Edits to an antibody against a bacterial CSD domain-containing protein

The target was a bacterial CSD domain-containing protein, with the sequence: MAQGTVKWFNGAKGFGFITPEGGGADLFVHSSALGGDLQRLEDGQSVRFTVTQGAKGLQATEVSTC

The starting antibody Fv, numbered sequentially along each chain (H: heavy, L: light; target residues have no prefix), was: VH: QVQLQESGPGLVKPSETLSLTCTVSGGSISLGNYTWGWIRQPPGKGLEWIGSILNSEGTNYNPSLKSRVTISVDTSKNQFSLKMNSMTAADTAVYYCAREDLILVSQPRKTVSFYFDYWGQGTLVTVSS VL: QSALTQPPSVSGAPGQRVAISCTGSSAIIGRGSAFHWYQQLPRTAPKLLIYGSTNRASGVPDRFSGSQSGTSASLVITGLQPEDEADYFCQSYVQRSDVDVFGTGTKVTVL

The two are predicted to dock like this:
Amino acid sequence: MAQGTVKWFNGAKGFGFITPEGGGADLFVHSSALGGDLQRLEDGQSVRFTVTQGAKGLQATEVSTC
Amino acid sequence: QVQLQESGPGLVKPSETLSLTCTVSGGSISLGNYTWGWIRQPPGKGLEWIGSILNSEGTNYNPSLKSRVTISVDTSKNQFSLKMNSMTAADTAVYYCAREDLILVSQPRKTVSFYFDYWGQGTLVTVSS
Amino acid sequence: QSALTQPPSVSGAPGQRVAISCTGSSAIIGRGSAFHWYQQLPRTAPKLLIYGSTNRASGVPDRFSGSQSGTSASLVITGLQPEDEADYFCQSYVQRSDVDVFGTGTKVTVL
């Protein structure tokens, strides 16, 4: 269970990147990995997530708002 | 095996609206894993991307066509559709639907791209008076 | 003034090597863009050949290969066969403007 800030999210194409709290490389997120009823993210939004090894590499999953 | 099939009229009169539907089988639009696109090709010419749809609130259009194009989805029928207003002879083309997938193409430089991995067979639309 | 320009045609004899360039406008195509390639056999739909500049799609023979340099890409066919006679299109996603762009297309003729 990690936290970070949405760097940017492209709602039309369903992807974005999260800057992890505490540093490290930006983390890919796909809209299909958003938790609950969350359909998109907004730039600068605080989020919680799980870091998962997916088919497209390391990414954020089960993403929810703080 | 995802399959896509275009359907709609082959003949449209000038100034009228084209309406095409793409039926998807072997996969689900509602999962939101892919975007779904429309591409056209005038006879003997190149390919032009028209637009893509993720869901009812996530659409993306070619800026040169955006003013007269609407793409929509019907998840209950596993279909997505194209409407194009004010058709002219220049819009005569084969229209394809296709599935659009994402790739991360370099290590954490965050390069993202999209490509079309499955295509329908295409349907010719002729605009003629 | 296409963002992705290809030669209109290239030709080769069976067994030869042909290369198809896809030249990106640096004003439009960002560095680090990826390029994708499609084969369109006569009177058929396009079929994915190469994605992510270098990855062959499932079932594509290894005589097809892709590469990129900066904002340009190349598709190479070695051991050219008669069934390779088709139109070939490159394509890229322009992230800054959020659009898909196809190249101008290249007809490959097998002599």
């Amino acid at each position: 269970m990690a936290q970070g800030t949405v760097k940017w999210f492209n709602g039309a194409k369903g992807f974005g990147f999260i800057t992890p709290e505490g540093g490290g490389a930006d983390l890919f997120v796909h809209s299909s990995a958003l938790g609950g009823d969350l359909q998109r993210l907004e730039d600068g939004q605080s989020v919680r997530f799980t870091v998962t090894q997916g088919a497209k590499g390391l990414q954020a999953t089960e993403v929810s708002t703080c | 095996q995802v399959q896509l099939q275009e359907s709609g009229p082959g003949l449209v009169k000038p100034s009228e609206t084209l309406s095409l539907t793409c039926t998807v089988s072997g996969g689900s639009i509602s999962l939101g894993n892919y975007t779904w696109g429309w591409i056209r090709q005038p006879p003997g010419k190149g390919l032009e991307w028209i637009g893509s749809i993720l869901n009812s609130e996530g659409t993306n259009y070619n800026p040169s066509l955006k003013s007269r194009v609407t793409i929509s989805v019907d998840t209950s029928k596993n279909q997505f559709s194209l409407k194009m207003n004010s058709m002219t002879a220049a819009d005569t083309a084969v229209y394809y639907c296709a599935r659009e997938d994402l790739i991360l193409v370099s290590q954490p430089r965050k390069t993202v791209s999209f490509y079309f991995d499955y295509w329908g067979q295409g349907t010719l639309v002729t605009v003629s008076s | 003034q296409s963002a992705l320009t290809q030669p209109p045609s290239v030709s080769g004899a069976p067994g030869q090597r042909v290369a198809i360039s896809c030249t990106g406008s640096s004003a439009i195509i960002g560095r680090g863009s990826a390029f994708h390639w499609y084969q369109q056999l006569p009177r058929t739909a396009p079929k994915l050949l190469i994605y992510g500049s270098t990855n062959r799609a499932s079932g594509v023979p290894d005589r097809f290969s892709g590469s990129q340099s900066g904002t340009s890409a190349s598709l190479v066919i070695t051991g050219l066969q008669p069934e390779d006679e088709a139109d070939y299109f490159c394509q890229s996603y322009v992230q800054r403007s959020d659009v898909d762009v196809f190249g101008t297309g290249t007809k490959v003729t097998v002599l």

Nothing here was measured experimentally; all structures and binding effects were computational predictions.

Predicted binding by the H:Gly32Leu variant resembled that of the running best, at this point the starting design. In CDR-H1, the glycine had only grazed His30, Ser31 and Ser32. Leucine packed against Ser31 and Gln39, and its backbone hydrogen-bonded to Ser31. The extra contact brought no clear benefit, and the edit was not kept.

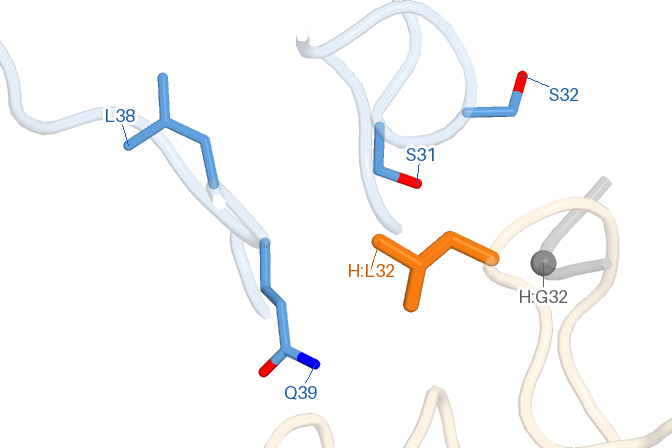
H:Gly32Leu is shown beside Ser31, Ser32 and Gln39, with the old side chain gray, the new one orange and target residues blue. The close-ups each come from a single predicted structure, whose polar contacts are dashed; the text counts only contacts that most of the models share.

H:Thr35Gln and H:Glu100Trp, applied together, yielded a looser predicted binder. H:Thr35 in CDR-H1 had packed against Lys13, while H:Glu100 in CDR-H3 had formed a salt bridge with it. The variant could not be placed reliably on the target, so its contacts were unknown. Losing the charge partner or crowding the lysine could each have mattered. Both edits were dropped.

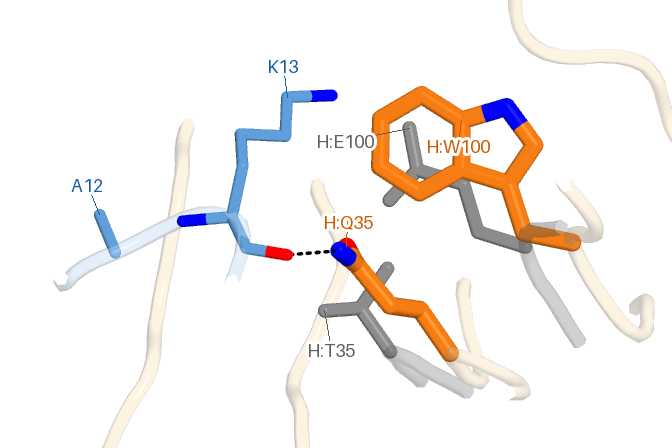
H:Thr35Gln and H:Glu100Trp are shown with Ala12 and Lys13.

What H:Lys110Glu did, basically, was boost predicted binding by a large margin. This CDR-H3 lysine had lain against Phe17 and Asp26, hydrogen-bonding to the Asp26 backbone. Glutamate kept the Phe17 contact, packed and formed a salt bridge with Lys7, and hydrogen-bonded to Trp8. These gains apparently outweighed the cost of putting a negative charge near Asp26. The variant became the running best.

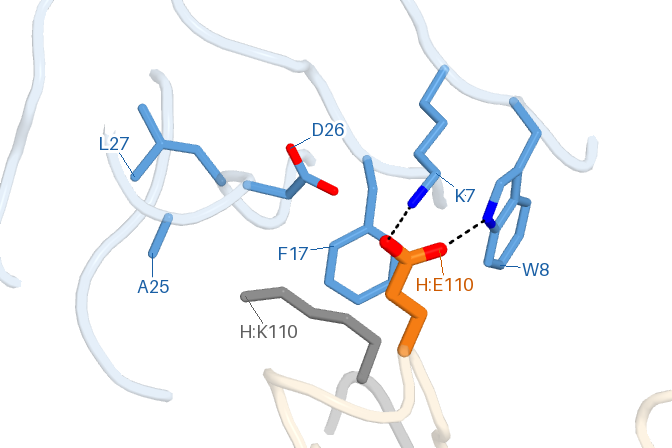
H:Lys110Glu is shown among Lys7, Trp8, Phe17 and Asp26.

Binding by the H:Phe114Tyr variant was predicted to trail that of the running best by far. The CDR-H3 phenylalanine had packed against Lys13 and Phe15, and with tyrosine no trustworthy binding arrangement emerged. Tyrosine adds only a hydroxyl, so the site may have lacked room for it or made burying it costly. Phenylalanine stayed.

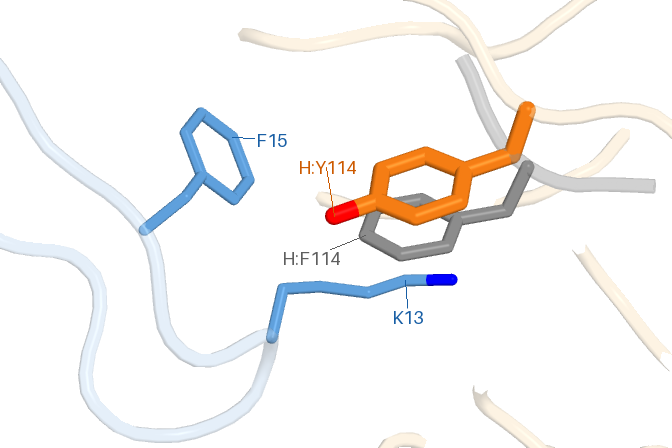
H:Phe114Tyr is shown with Lys13 and Phe15.

H:Asn33Lys, applied to this binder, yielded a tighter predicted binder of the target. Asparagine and lysine at this CDR-H1 position both just brushed His30 and Ser32, so the contacts did not explain the gain. The edit was carried forward alongside H:Glu110.

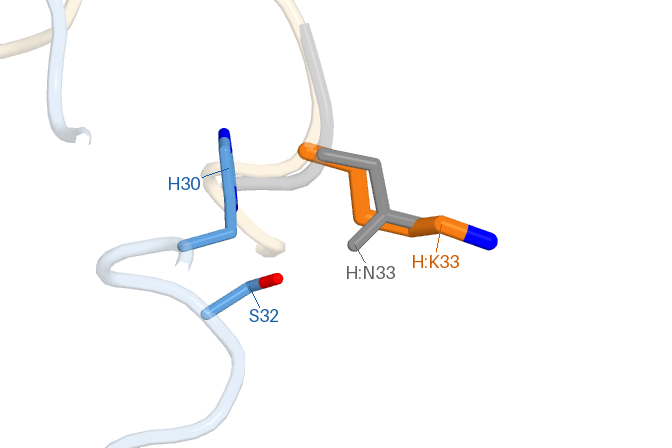
H:Asn33Lys is shown near His30 and Ser32.

What H:Glu110Arg did was reduce predicted binding. Arginine packed against Lys7, Phe17 and Asp26 and formed a salt bridge with Asp26, but it gave up the bonds to Lys7 and Trp8 and brought a positive charge close to Lys7. H:Gln107, also in CDR-H3, lost a hydrogen bond to the Asp26 backbone. With opposite target charges on offer, this position seemed better served by pairing with Lys7, and glutamate was retained.

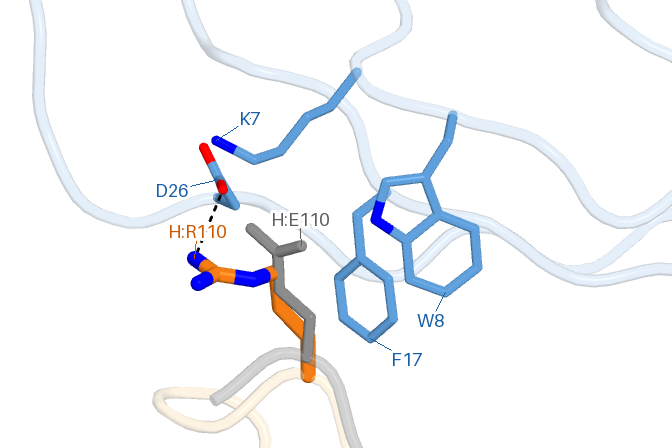
H:Glu110Arg is shown among Lys7, Trp8, Phe17 and Asp26.

Modelled binding by the variant carrying H:Gln107Phe and H:Phe114Leu fell far behind that of the running best. The glutamine had hydrogen-bonded to the backbone of Asp26 and Leu58, which a phenylalanine side chain cannot do, and the new ring made no lasting contact. H:Leu114 still packed against Lys13 and Phe15, but H:Glu110 lost its hold on Lys7 and Trp8. The lost polar bonds were a plausible cause, though the effects of the edits could not be separated. Neither was kept.

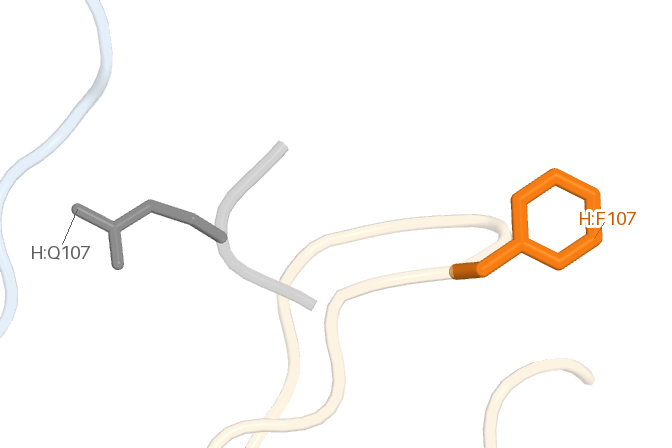
H:Gln107Phe is shown with the old binder laid onto the new pose and no target residue close enough to draw.

H:Gly58Asn and L:Arg31Gly, applied together, gave a looser binder in the prediction. In CDR-H2, asparagine packed against Gly11 and Ala12, which glycine had hardly reached. Neither arginine nor glycine at the CDR-L1 position engaged the target consistently. The contacts offered no clear reason for the decline, and the pair was set aside.

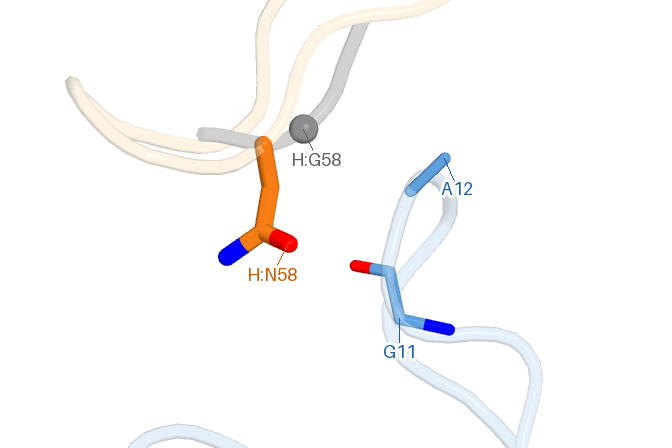
H:Gly58Asn is shown beside Gly11 and Ala12.

What H:Val112Tyr and H:Phe114Tyr did together was sharply reduce predicted binding. In CDR-H3, H:Val112 had packed against Phe15 and Phe28, but its replacement reached only Phe15, while H:Tyr114 kept Lys13 and lost Phe15. L:Asp98 in CDR-L3 traded its hydrogen bond to Asn10 for a salt bridge with Lys13, and H:Glu100 lost its own bridge to that lysine. Since H:Phe114Tyr had already been very costly alone, this said little about H:Val112Tyr. Both were discarded.

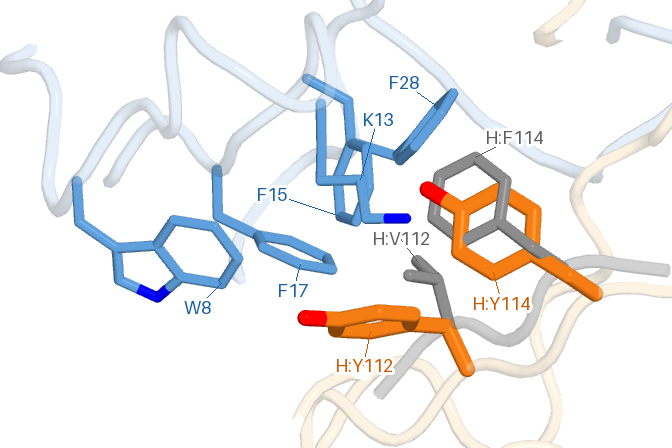
H:Val112Tyr and H:Phe114Tyr are shown with Lys13, Phe15 and Phe28.

Predicted binding by the L:Tyr93Lys variant lagged far behind that of the running best. The CDR-L3 tyrosine had made only light contact with Asn10, Lys13 and Phe15, and lysine made none that persisted. H:Leu102 in CDR-H3 also came off Phe15, and H:Gln107 lost its bonds to Asp26 and Leu58. The ring may have supported the heavy-chain loop, or a positive charge may have been unwelcome near Lys13. Tyrosine stayed.

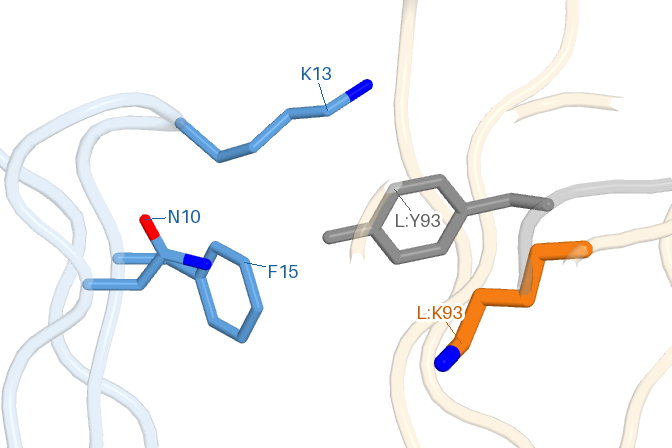
L:Tyr93Lys is shown near Asn10, Lys13 and Phe15.

H:Glu100Val, applied alone, yielded a looser predicted binder. The salt bridge with Lys13 disappeared, and the short, nonpolar valine found no regular partner on the target. H:Asn60 picked up packing against Lys13, apparently too little to compensate. This single edit supported the value of an acid facing Lys13, and glutamate was retained.

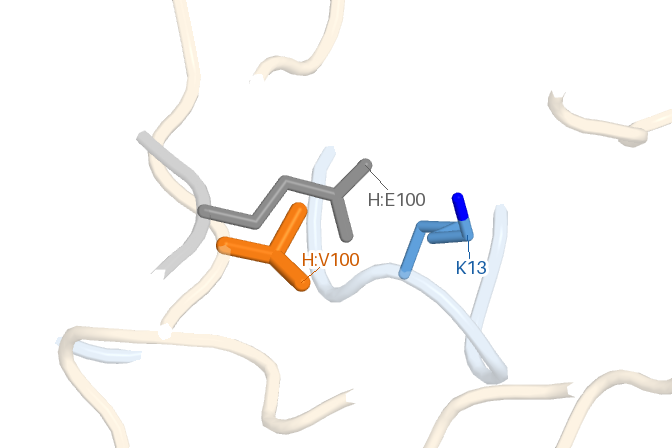
H:Glu100Val is shown with Lys13.

What L:Asp98Glu did, basically, was leave predicted binding as it was. Both acids hydrogen-bonded to Asn10, suggesting that the site could accommodate an extra methylene as long as the carboxylate still reached its partner. The running best kept its aspartate.

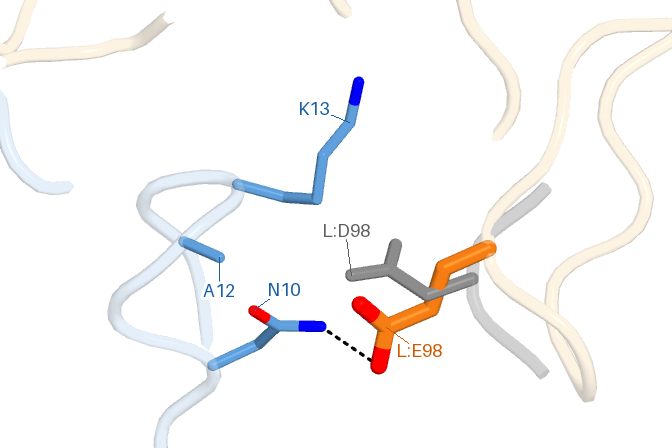
L:Asp98Glu is shown with Asn10, Ala12 and Lys13.

Computed binding by the H:Glu110Ile variant trailed that of the running best by a wide margin. Isoleucine kept the packing on Phe17 but could not bond to Lys7 or Trp8, and H:Gln107 again let go of Asp26 and Leu58. Removing the like charge beside Asp26 did not rescue it. The position seemed to need more than nonpolar contact, and the edit was dropped.

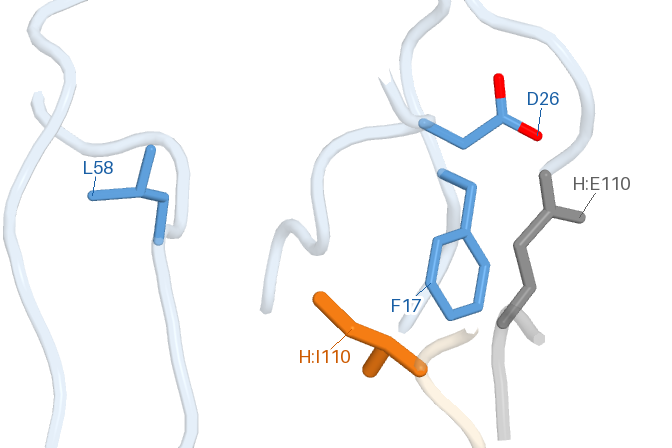
H:Glu110Ile is shown with Phe17, Asp26 and Leu58, with the old binder laid onto the new pose.

H:Gly32Leu and L:Arg31Gly, applied together, yielded a tighter predicted binder. As before, leucine packed against Ser31 and Gln39 and bonded to Ser31 through its backbone, but now it also made a backbone-to-backbone hydrogen bond with Ser32. L:Gly31 stayed clear of the target, while H:Gln107 gained packing on Gly57 and L:Gln95 on Phe15. H:Gly32Leu alone had been neutral in the starting design, and L:Arg31Gly was never tried alone, so neither could take sole credit. Both entered the running best.

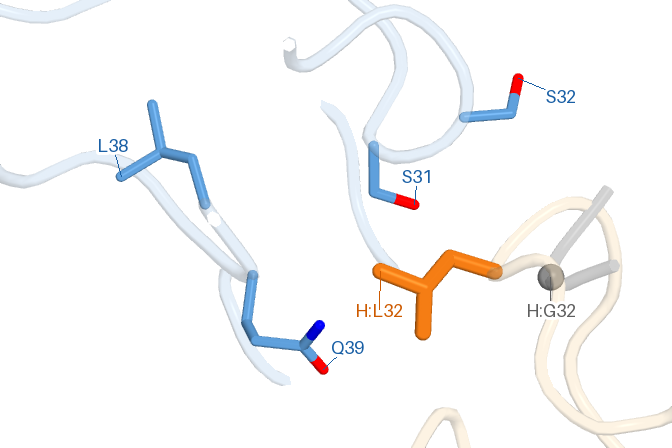
H:Gly32Leu is shown beside Ser31, Ser32, Leu38 and Gln39.

What H:Leu104Arg did was greatly reduce predicted binding. Like the CDR-H3 leucine it replaced, arginine packed against Phe28 and Lys56, and it added hydrogen bonds to Gln59 and the Leu58 backbone. However, H:Gln107 lost its contacts with Asp26, Gly57 and Leu58. The long, charged side chain may have displaced the glutamine, so that its new bonds came at a neighbor's expense. Leucine stayed.

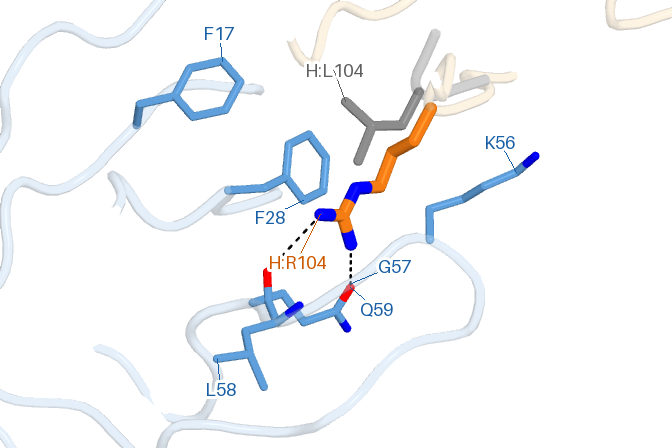
H:Leu104Arg is shown with Phe28, Lys56, Leu58 and Gln59.

Predicted binding by the H:Lys33Thr variant fell short of that of the running best. Threonine, like lysine, only skimmed His30 and Ser32, although H:Gln107 lost its contacts with Asp26, Gly57 and Leu58. Lysine had now outperformed both asparagine and threonine without any local contact to explain why, and it was retained.

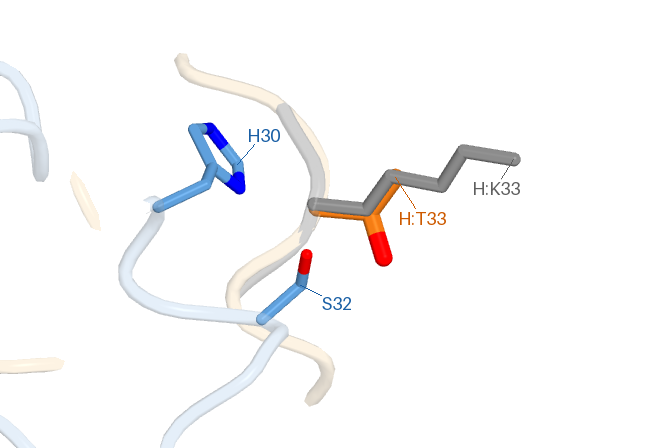
H:Lys33Thr is shown near His30 and Ser32.

H:Leu54Ala and H:Phe114Tyr, applied together, yielded a much looser predicted binder. The CDR-H2 leucine had lightly touched Gly11 through Gly14 and Ser31, whereas alanine only grazed Ala12. H:Tyr114 packed on Lys13 and hydrogen-bonded to its backbone, but lost Phe15, as did L:Gln95. This fitted the idea that tyrosine sat poorly against Phe15, and left the cost of H:Leu54Ala unknown. Neither edit was kept.

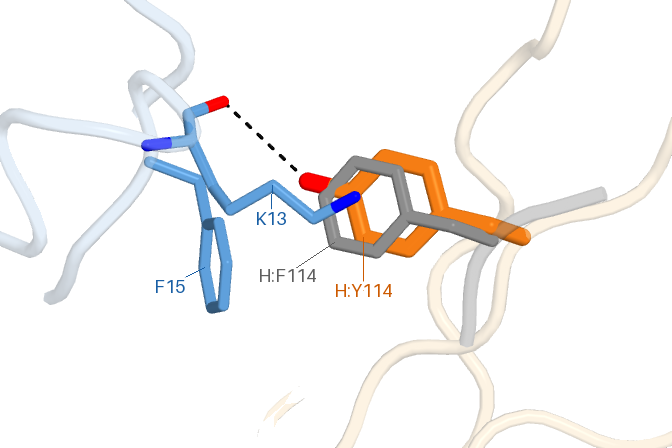
H:Phe114Tyr is shown against Lys13 and Phe15.

What H:Ser52Arg and H:Gln107Asn did together was cut predicted binding steeply. The CDR-H2 serine had been at the edge of contact with Lys13, and arginine made no stable contact. The shorter asparagine kept the bond to the Asp26 backbone but lost those to Gly57 and Leu58, along with packing on Lys56 and Gly57. H:Glu100 also lost its salt bridge, and H:Phe114 left Phe15. Too short an amide, a positive charge near Lys13, or both could have been responsible. The pair was dropped.

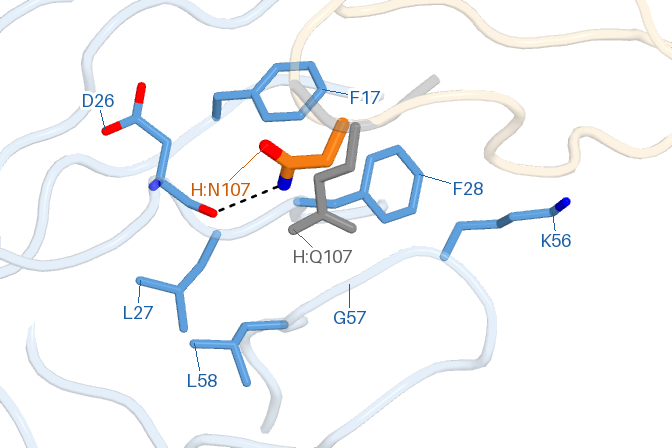
H:Gln107Asn is shown with Asp26, Lys56, Gly57 and Leu58.

The overall best design carried H:Gly32Leu, H:Asn33Lys, H:Lys110Glu and L:Arg31Gly. It had a confidently modelled interface and was predicted to bind far better than the starting design.

Its sequence was: VH: QVQLQESGPGLVKPSETLSLTCTVSGGSISLLKYTWGWIRQPPGKGLEWIGSILNSEGTNYNPSLKSRVTISVDTSKNQFSLKMNSMTAADTAVYYCAREDLILVSQPRETVSFYFDYWGQGTLVTVSS VL: QSALTQPPSVSGAPGQRVAISCTGSSAIIGGGSAFHWYQQLPRTAPKLLIYGSTNRASGVPDRFSGSQSGTSASLVITGLQPEDEADYFCQSYVQRSDVDVFGTGTKVTVL

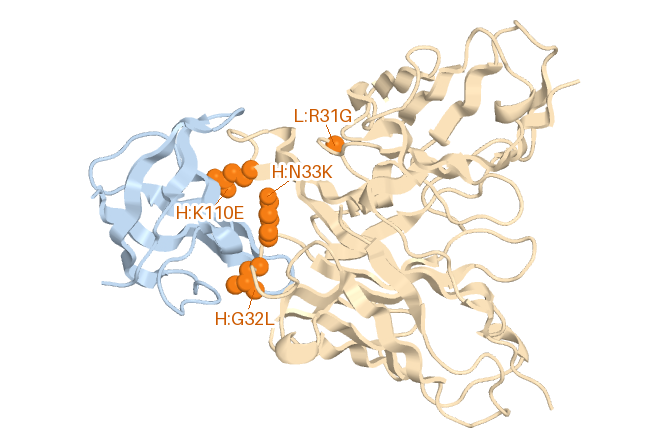
The whole final complex is shown with the target pale blue, the binder pale orange and the side chains that differ from the start as orange spheres.

The predictions favored a binder that covered the target's aromatic residues and met the flanking lysines with acids. Glutamate at H:110, bonding to Lys7 and Trp8 while packing on Phe17, outperformed lysine, arginine and isoleucine. Glutamate was also favored at H:100, opposite Lys13. Nonpolar H:Leu102, H:Leu104, H:Val112 and H:Phe114 covered Phe15 and Phe28. H:Gln107 offered a long amide to the backbone of Asp26, Gly57 and Leu58, and many weaker variants lost some of those bonds, although it was never edited alone.

Around this core, the predictions favored tyrosine at L:93 and lysine at H:33 despite their sparse contacts, and accepted either acid at L:98 facing Asn10. Leucine at H:32, against Ser31 and Gln39, was favored in the later design together with glycine at L:31. They argued against tyrosine at H:114, arginine at H:104, positive charge near Lys7 or Lys13, and new contacts gained at the expense of those CDR-H3 already made.